Redesigning a minibinder against a PIN domain protein

The target was a PIN domain-containing protein from the Microgenomates group, possibly a single domain of the full protein. Its binding site was mostly helical, with adjoining loops, and mixed charged side chains with hydrophobic and aromatic ones.

Target sequence: MDRVVLDTDTLIDYSKGYAPWIDTAMQTGSIRPVLPTIVIAEFFASKTLDDPYEIEVADRTFALFDRQDLTEPIAKTLGGLLRHKTYPVGAGTADLIIAATALSLQAPLATRNTAHFRSIPGLAFFPKVLP

Starting minibinder, 68 residues: MRITAAEFMERRAELHAPMNVVDREFKRVMASGAVSKEEKARARAVYKAIKHDFFKRMYELVDAFLSQ

The two are predicted to dock like this:
Amino acid sequence: MDRVVLDTDTLIDYSKGYAPWIDTAMQTGSIRPVLPTIVIAEFFASKTLDDPYEIEVADRTFALFDRQDLTEPIAKTLGGLLRHKTYPVGAGTADLIIAATALSLQAPLATRNTAHFRSIPGLAFFPKVLP
Amino acid sequence: MRITAAEFMERRAELHAPMNVVDREFKRVMASGAVSKEEKARARAVYKAIKHDFFKRMYELVDAFLSQ
């Protein structure tokens, strides 16, 4: 079972019902979605979350995924990106943590915005299903 | 009653589809220059109530799936 790291926009899409491939992947067991905990922070920052059921839905939705904290190995990978300047100008800290997570886990990143990540060496992207 | 992964996916889609229509309509109303401030306020109140019911139903679904 191959792991795929989710970015924040992908989680938002899923929460709105737009990313059905995640449900399909979990049903078939072919792909194991991984949720970096920094994505949880960005998700909450992007929502008003003033409805108590919205908070509860979010918490239970996160429980569907394998959550990945910023561990020491991932932090070292992040440090390498920062030290060598191997990231696009203007990349946010959260983007770099997500990328470091994917690199450290040797897992591709699922994102709608490959431009934010394209220049990072060794970062693979979740491929489109093609003939 | 046990919820399969396939049933979970289907029930999520059934909740999202009508809510996405409501979300889109609400955004259209709020962006319109032709809709009065009073009508926008009423639309916001109705939207908030519909959205609350959606979150409640979605919570119940996800929680039931995880708790089985």
């Amino acid at each position: 079972m191959d792991r795929v790291v989710l970015d924040t926009d992908t989680l938002i899409d899923y929460s709105k019902g737009y990313a059905p491939w995640i449900d399909t992947a979990m049903q078939t067991g072919s792909i194991r979605p991984v949720l970096p905990t920094i994505v949880i922070a960005e998700f909450f920052a992007s929502k008003t979350l003033d409805d108590p059921y919205e908070i509860e839905v979010a918490d239970r939705t996160f429980a569907l995924f394998d959550r990945q904290d910023l561990t020491e190995p991932i932090a070292k990978t992040l440090g390498g990106l920062l030290r060598h300047k191997t990231y696009p100008v203007g990349a946010g800290t959260a983007d770099l943590i997500i990328a470091a997570t994917a690199l450290s886990l040797q897992a591709p990143l699922a994102t709608r915005n490959t431009a934010h990540f394209r220049s990072i060496p060794g970062l693979a992207f979740f491929p489109k299903v093609l003939p | 009653m046990r919820i399969t992964a396939a049933e979970f996916m289907e029930r999520r889609a059934e909740l999202h589809a009508p809510m996405n229509v409501v979300d889109r309509e609400f955004k259209r109303v709020m962006a319109s220059g032709a809709v009065s401030k009073e009508e926008k306020a009423r639309a916001r109140a109705v939207y908030k109530a519909i959205k609350h019911d959606f979150f409640k139903r979605m919570y119940e679904l996800v929680d039931a799936f995880l708790s089985q």

All structures and changes in binding described here were computed, not measured in a laboratory.

The binder began with two helices against the site. In the first, Phe8 touched target Leu64, Arg12 engaged target Tyr14 and Asp23, and His16 lay against target Lys16 and Gly17. The second ran along the target from Asp51 to Leu64. Each trial made substitutions in the working design, meaning the best design so far, and was judged against it.

Trial 1 introduced F8I+N20A and ranked far worse. In the binder's first helix, Phe8 had rested on target Leu64, while Asn20 had only grazed target Lys16 and Tyr18. The variant could not be placed reliably on the target, so its contacts were unknown. Isoleucine may have lacked the reach of the aromatic ring, but the two substitutions were not separated.

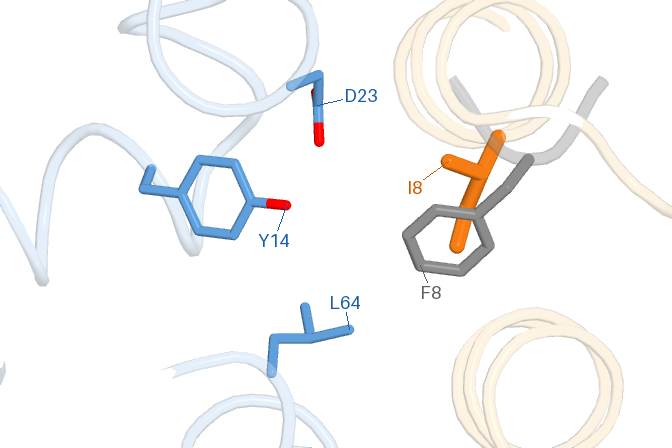
F8I is shown with target Tyr14, Asp23 and Leu64, with the old side chain in gray, the new one in orange and target residues in blue. Throughout, dashed lines are the polar contacts of just the one model drawn; some don't hold up in repeat predictions, and the text doesn't count them.

In trial 2, R12A+H16R, predicted affinity decreased sharply. Binder Arg12 had hydrogen-bonded to target Tyr14, including its backbone, and formed a salt bridge with target Asp23. Alanine kept no stable contact. The new arginine at binder position 16 only brushed the surface where histidine had rested. The binder also shifted, and its Phe8 and Val62 lost target Leu64. An arginine one helical turn away apparently could not replace the original.

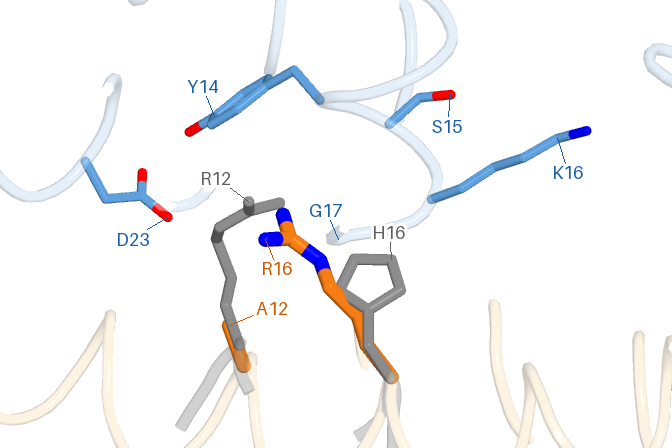
R12A and H16R are shown with target Tyr14, Lys16, Gly17 and Asp23.

With H16I+F55D, trial 3 was predicted to bind much more weakly. Binder His16 had touched target Lys16 and Gly17, and Phe55, in the binder's second helix, had nestled among target Asp51, Tyr53, Glu54 and Val57. No dependable bound arrangement emerged. Aspartate plausibly both removed hydrophobic surface and brought a negative charge near acidic residues, although the loss of histidine may have contributed.

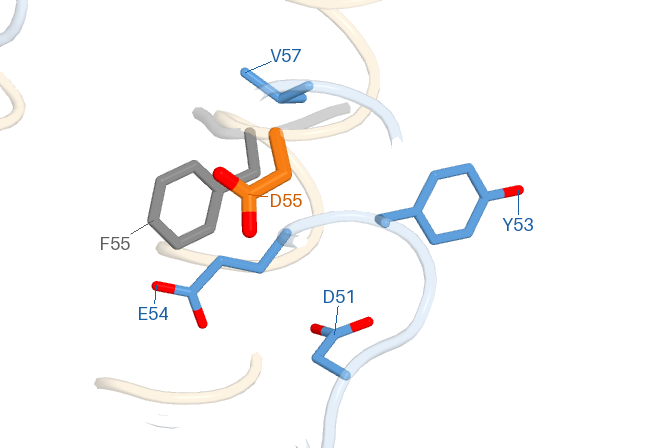
F55D is shown with target Asp51, Tyr53, Glu54 and Val57.

Trial 4 tested A6S+F55L, and predicted affinity was essentially unchanged. Binder Ser6 touched target Gln27 as alanine had, and binder Leu55 kept the same neighbors as phenylalanine. This suggested that position 55 needed hydrophobic bulk more than an aromatic ring. The starting sequence remained the working design.

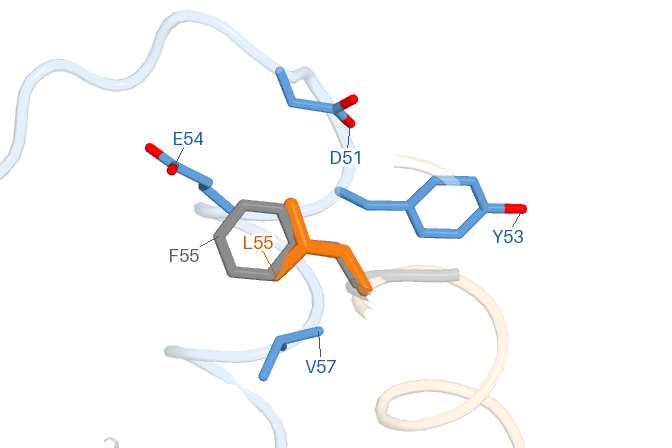
F55L is shown with target Asp51, Tyr53, Glu54 and Val57.

Trial 5, H16Y+D63E, scored below the working design. Binder Tyr16 retained histidine's partners and added a hydrogen bond to the backbone of target Ser15. In the second helix, binder Glu63 preserved aspartate's salt bridge with target Arg60. These contacts did not explain the decline, and they showed that an added hydrogen bond need not mean a better design.

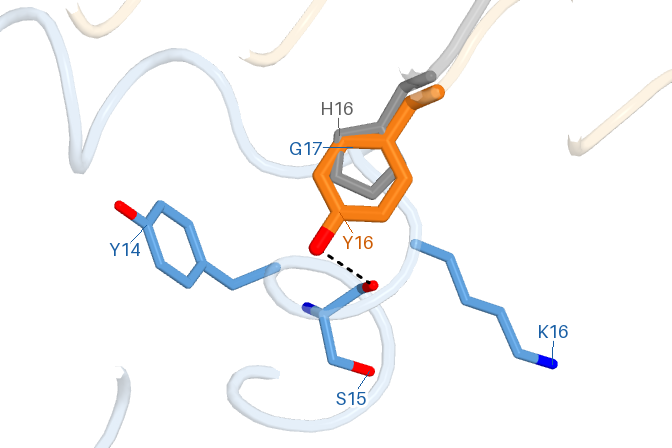
H16Y is shown with target Ser15, Lys16 and Gly17.

Trial 6 introduced K51R+V62Y and was predicted to bind more tightly. Both positions lay in the binder's second helix. Lys51 had made no lasting contact, whereas arginine formed a salt bridge with target Glu54. Binder Val62 had touched target Arg60 and Leu64, and the larger tyrosine also reached target Val57 and Thr61, hydrogen-bonding to the latter. Either gain, or both, could have outweighed the losses elsewhere, which included a hydrogen bond from binder Arg12 to target Tyr14. Both substitutions entered the working design.

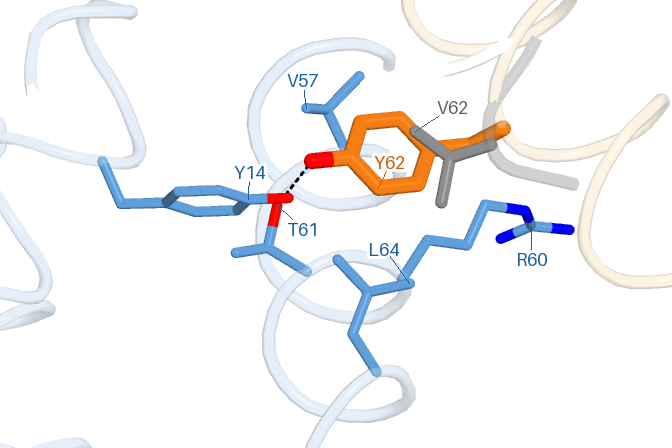
V62Y is shown with target Val57, Arg60, Thr61 and Leu64.

In trial 7, A6F+Y59F, predicted affinity decreased. Binder Phe6 settled against target Gln27, which alanine had only skimmed in the working design. Binder Phe59 kept tyrosine's contacts with target Tyr53, Glu56 and Arg60. Both substitutions made the binder less polar beside polar target residues, but the contacts offered no clear cause.

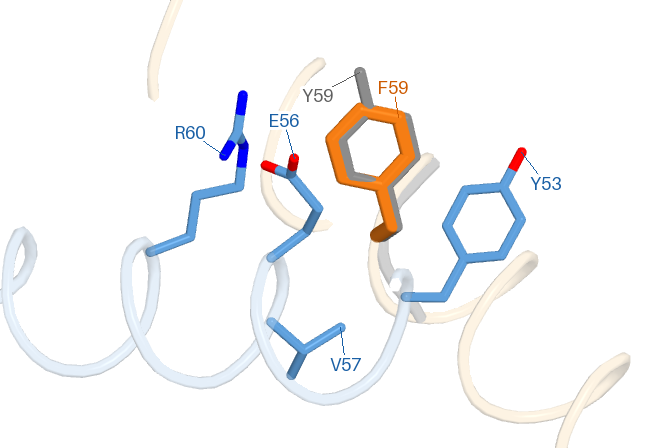
Y59F is shown with target Tyr53, Glu56 and Arg60.

Trial 8 combined H16Q+Y59G and ranked about level with the working design, which was retained. Binder Gln16 kept target Lys16 but lost Gly17, and binder Gly59 gave up nearly all of tyrosine's packing. Binder Phe8 and Leu66 also left target Leu64, and binder Lys27 approached the similarly charged target Lys16. The contacts did not explain why this cost so little, but the result suggested that a ring at position 59 was dispensable.

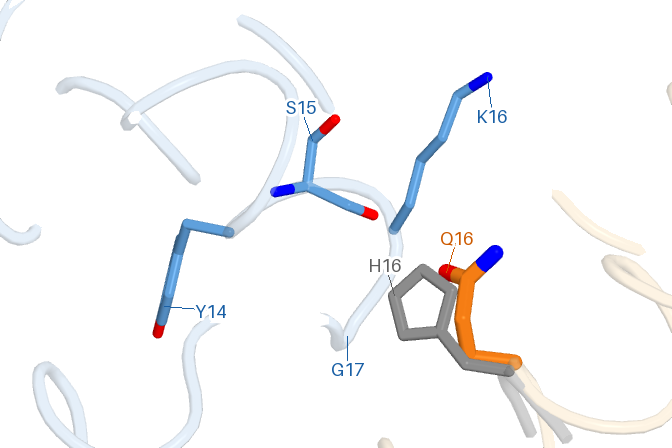
H16Q is shown with target Ser15, Lys16 and Gly17.

With M9K+F55R, trial 9 scored far below the working design. Binder Met9 had lain against target Asp23, and binder Phe55 against target Tyr53, Glu54 and Val57. Positive charges might seem suited to these acidic neighbors, yet the variant had no reliable placement. Together with the aspartate and leucine variants, this pointed to a need for hydrophobic packing at position 55, though Lys9 may have shared the blame.

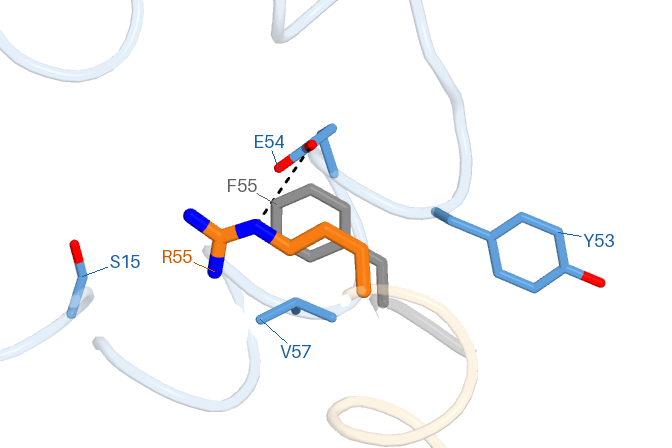
F55R is shown with target Ser15, Tyr53, Glu54 and Val57.

Trial 10, M9Q+Y62F, left predicted affinity about the same and was not carried forward. Binder Gln9 touched target Asp23 as methionine had. Binder Phe62 retained the ring's contacts with target Val57, Arg60, Thr61 and Leu64 but had no hydroxyl to bond with Thr61. The ring therefore seemed to matter more than that hydrogen bond.

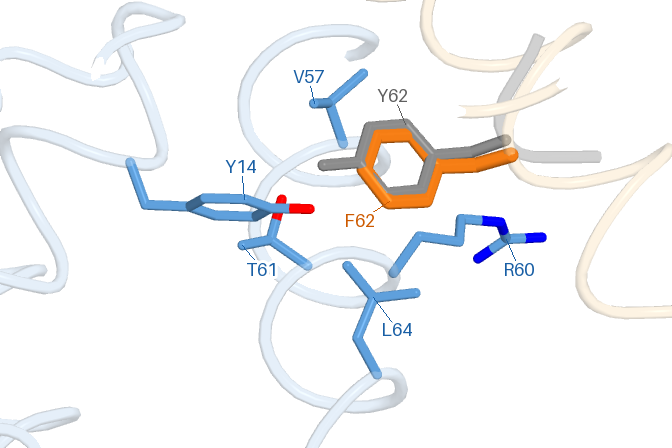
Y62F is shown with target Val57, Arg60, Thr61 and Leu64.

Trial 11 paired F8I+H16Y and was predicted to bind far more weakly. Binder Ile8 lost phenylalanine's hold on target Leu64, while binder Tyr16 touched target Ser15 and Lys16 instead of Lys16 and Gly17. Binder Tyr62 and Leu66 lost target Leu64 too, and Tyr62 no longer packed against target Thr61. Both variants containing F8I had fallen steeply, suggesting that Phe8 supported this hydrophobic cluster, although H16Y had also appeared in an earlier decline.

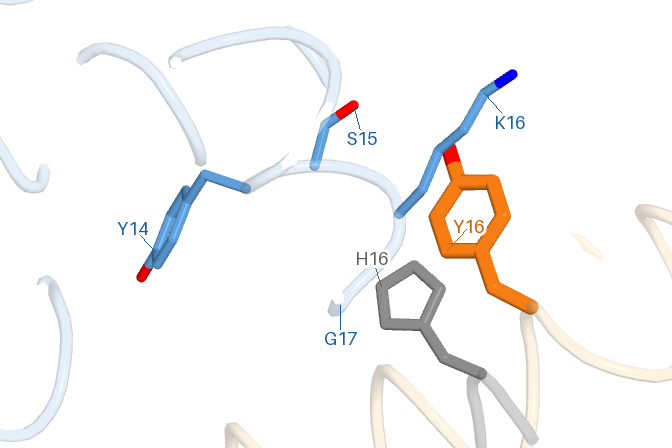
H16Y is shown with target Tyr14, Ser15, Lys16 and Gly17.

Trial 12 tested F8W+Y62W and ranked far worse. Binder Trp8 met target Asp23 instead of Leu64, and binder Trp62 kept target Arg60 and Leu64 but lost Val57 and Thr61. Binder Met58, Phe65 and Leu66 lost contacts as well. The two larger rings may have crowded the interface, with neither individually shown to be responsible.

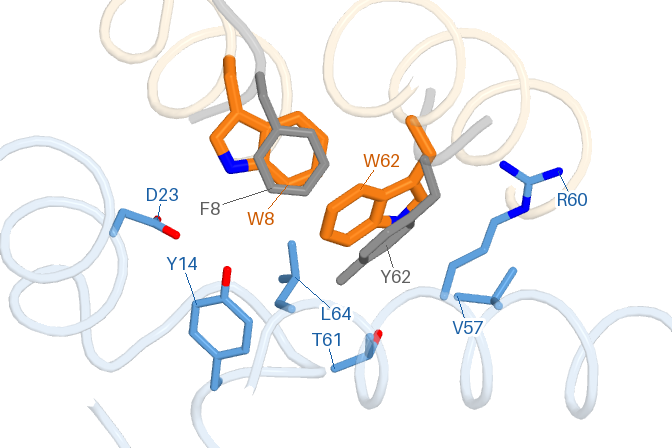
F8W and Y62W are shown with target Asp23, Val57, Arg60, Thr61 and Leu64.

In trial 13, M9I+Y59V, predicted affinity increased. Binder Ile9 kept methionine's contact with target Asp23 and added Gln27. Binder Val59 released target Tyr53 while staying against Glu56 and Arg60. Elsewhere, binder Phe55 regained target Asp51, while the losses included the salt bridge from binder Arg12 to target Asp23. The compact, branched side chains may have let the helices seat better, though neither could be credited alone. Both joined the working design.

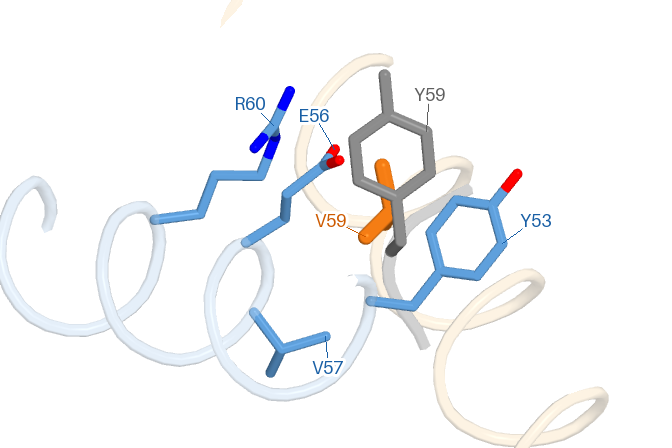
Y59V is shown with target Tyr53, Glu56, Val57 and Arg60.

Trial 14, K56E+V59S, was predicted to bind more weakly. Binder Glu56 still rested on target Tyr53, while binder Ser59 traded valine's packing for contact with target Tyr53 and a hydrogen bond to target Glu56. That target glutamate now lay near the binder's acidic Asp63. Binder Arg51 also lost a salt bridge it had by then formed with target Asp50, and binder Phe8 lost target Leu64. Extra negative charge beside an acidic surface, reduced packing, or both could have explained the result.

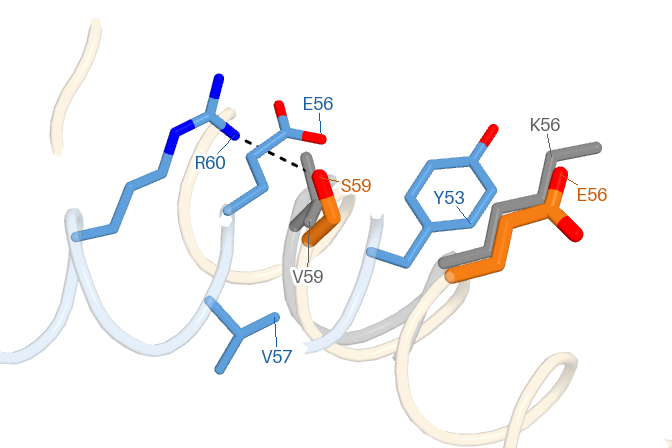
K56E and V59S are shown with target Tyr53, Glu56, Val57 and Arg60.

With A5H+L66W, trial 15 scored below the working design. Near the binder's amino terminus, His5 pressed against target Met26 and Gln27, which alanine had hardly reached. Near its other end, Trp66 made only glancing contacts where leucine had rested on target Arg60. Binder Arg12 recovered its salt bridge with target Asp23, but binder Phe8 lost target Leu64. Added bulk at this edge may have disturbed the neighboring packing.

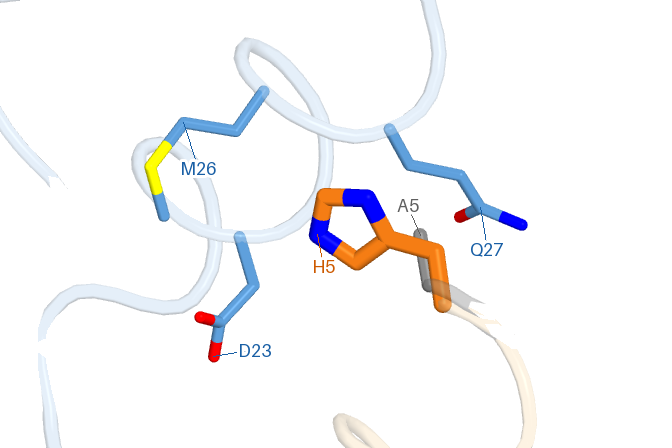
A5H is shown with target Asp23, Met26 and Gln27.

Trial 16 introduced R51W+D63Y and ranked worse. Binder Arg51 had formed salt bridges with target Asp50 and Glu54, whereas tryptophan found no consistent partner. Binder Asp63 had paired with target Arg60, which tyrosine only grazed. Losing these complementary charges was the likely cost, even though binder Arg12 again paired with target Asp23.

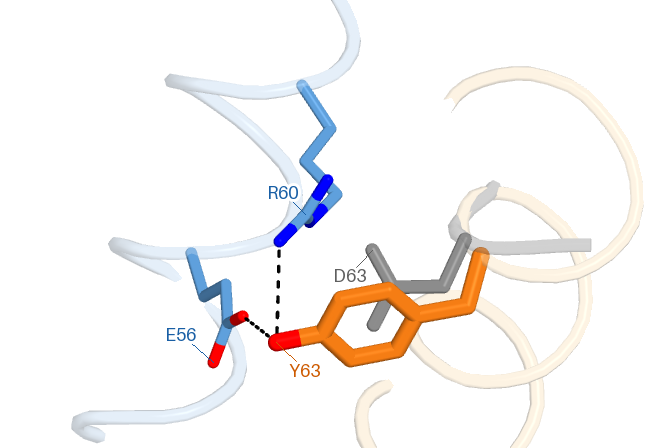
D63Y is shown with target Glu56 and Arg60.

The best design overall came from trial 13 and carried M9I+K51R+Y59V+V62Y. It ranked far better than the start, and its interface was predicted with confidence.

Final sequence: MRITAAEFIERRAELHAPMNVVDREFKRVMASGAVSKEEKARARAVYKAIRHDFFKRMVELYDAFLSQ

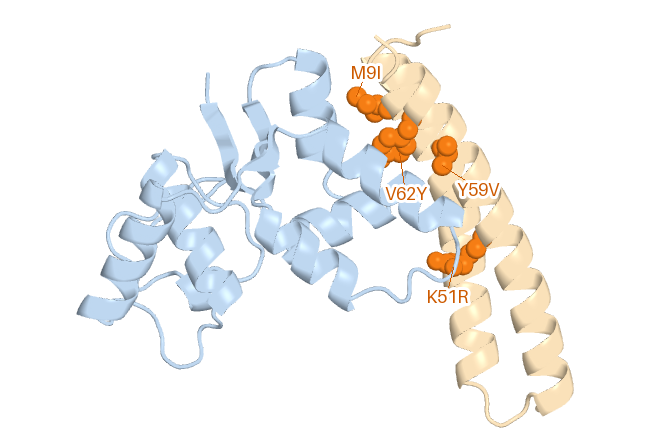
The final complex is shown with the target in pale blue, the binder in pale orange and side chains that differ from the start as orange spheres.

For this target, the predictions favored well-fitted hydrophobic side chains bordered by complementary charges, although paired substitutions left each position's role an inference. On the binder, they favored phenylalanine at 8 against target Met26 and Leu64, phenylalanine or leucine at 55 against target Tyr53 and Val57, and tyrosine or phenylalanine at 62 against target Arg60, Thr61 and Leu64. Around these, binder Arg12 held the backbone of target Tyr14, binder Arg51 paired with target Asp50 and Glu54, and binder Asp63 paired with target Arg60. Isoleucine at binder position 9 and valine at 59 were favored together, and histidine or possibly glutamine suited 16. The predictions disfavored variants that put a charge at 55, removed Arg12, replaced Phe8 with isoleucine or tryptophan, added tryptophan at 62 or 66, or traded the charges at 51 and 63 for aromatic rings.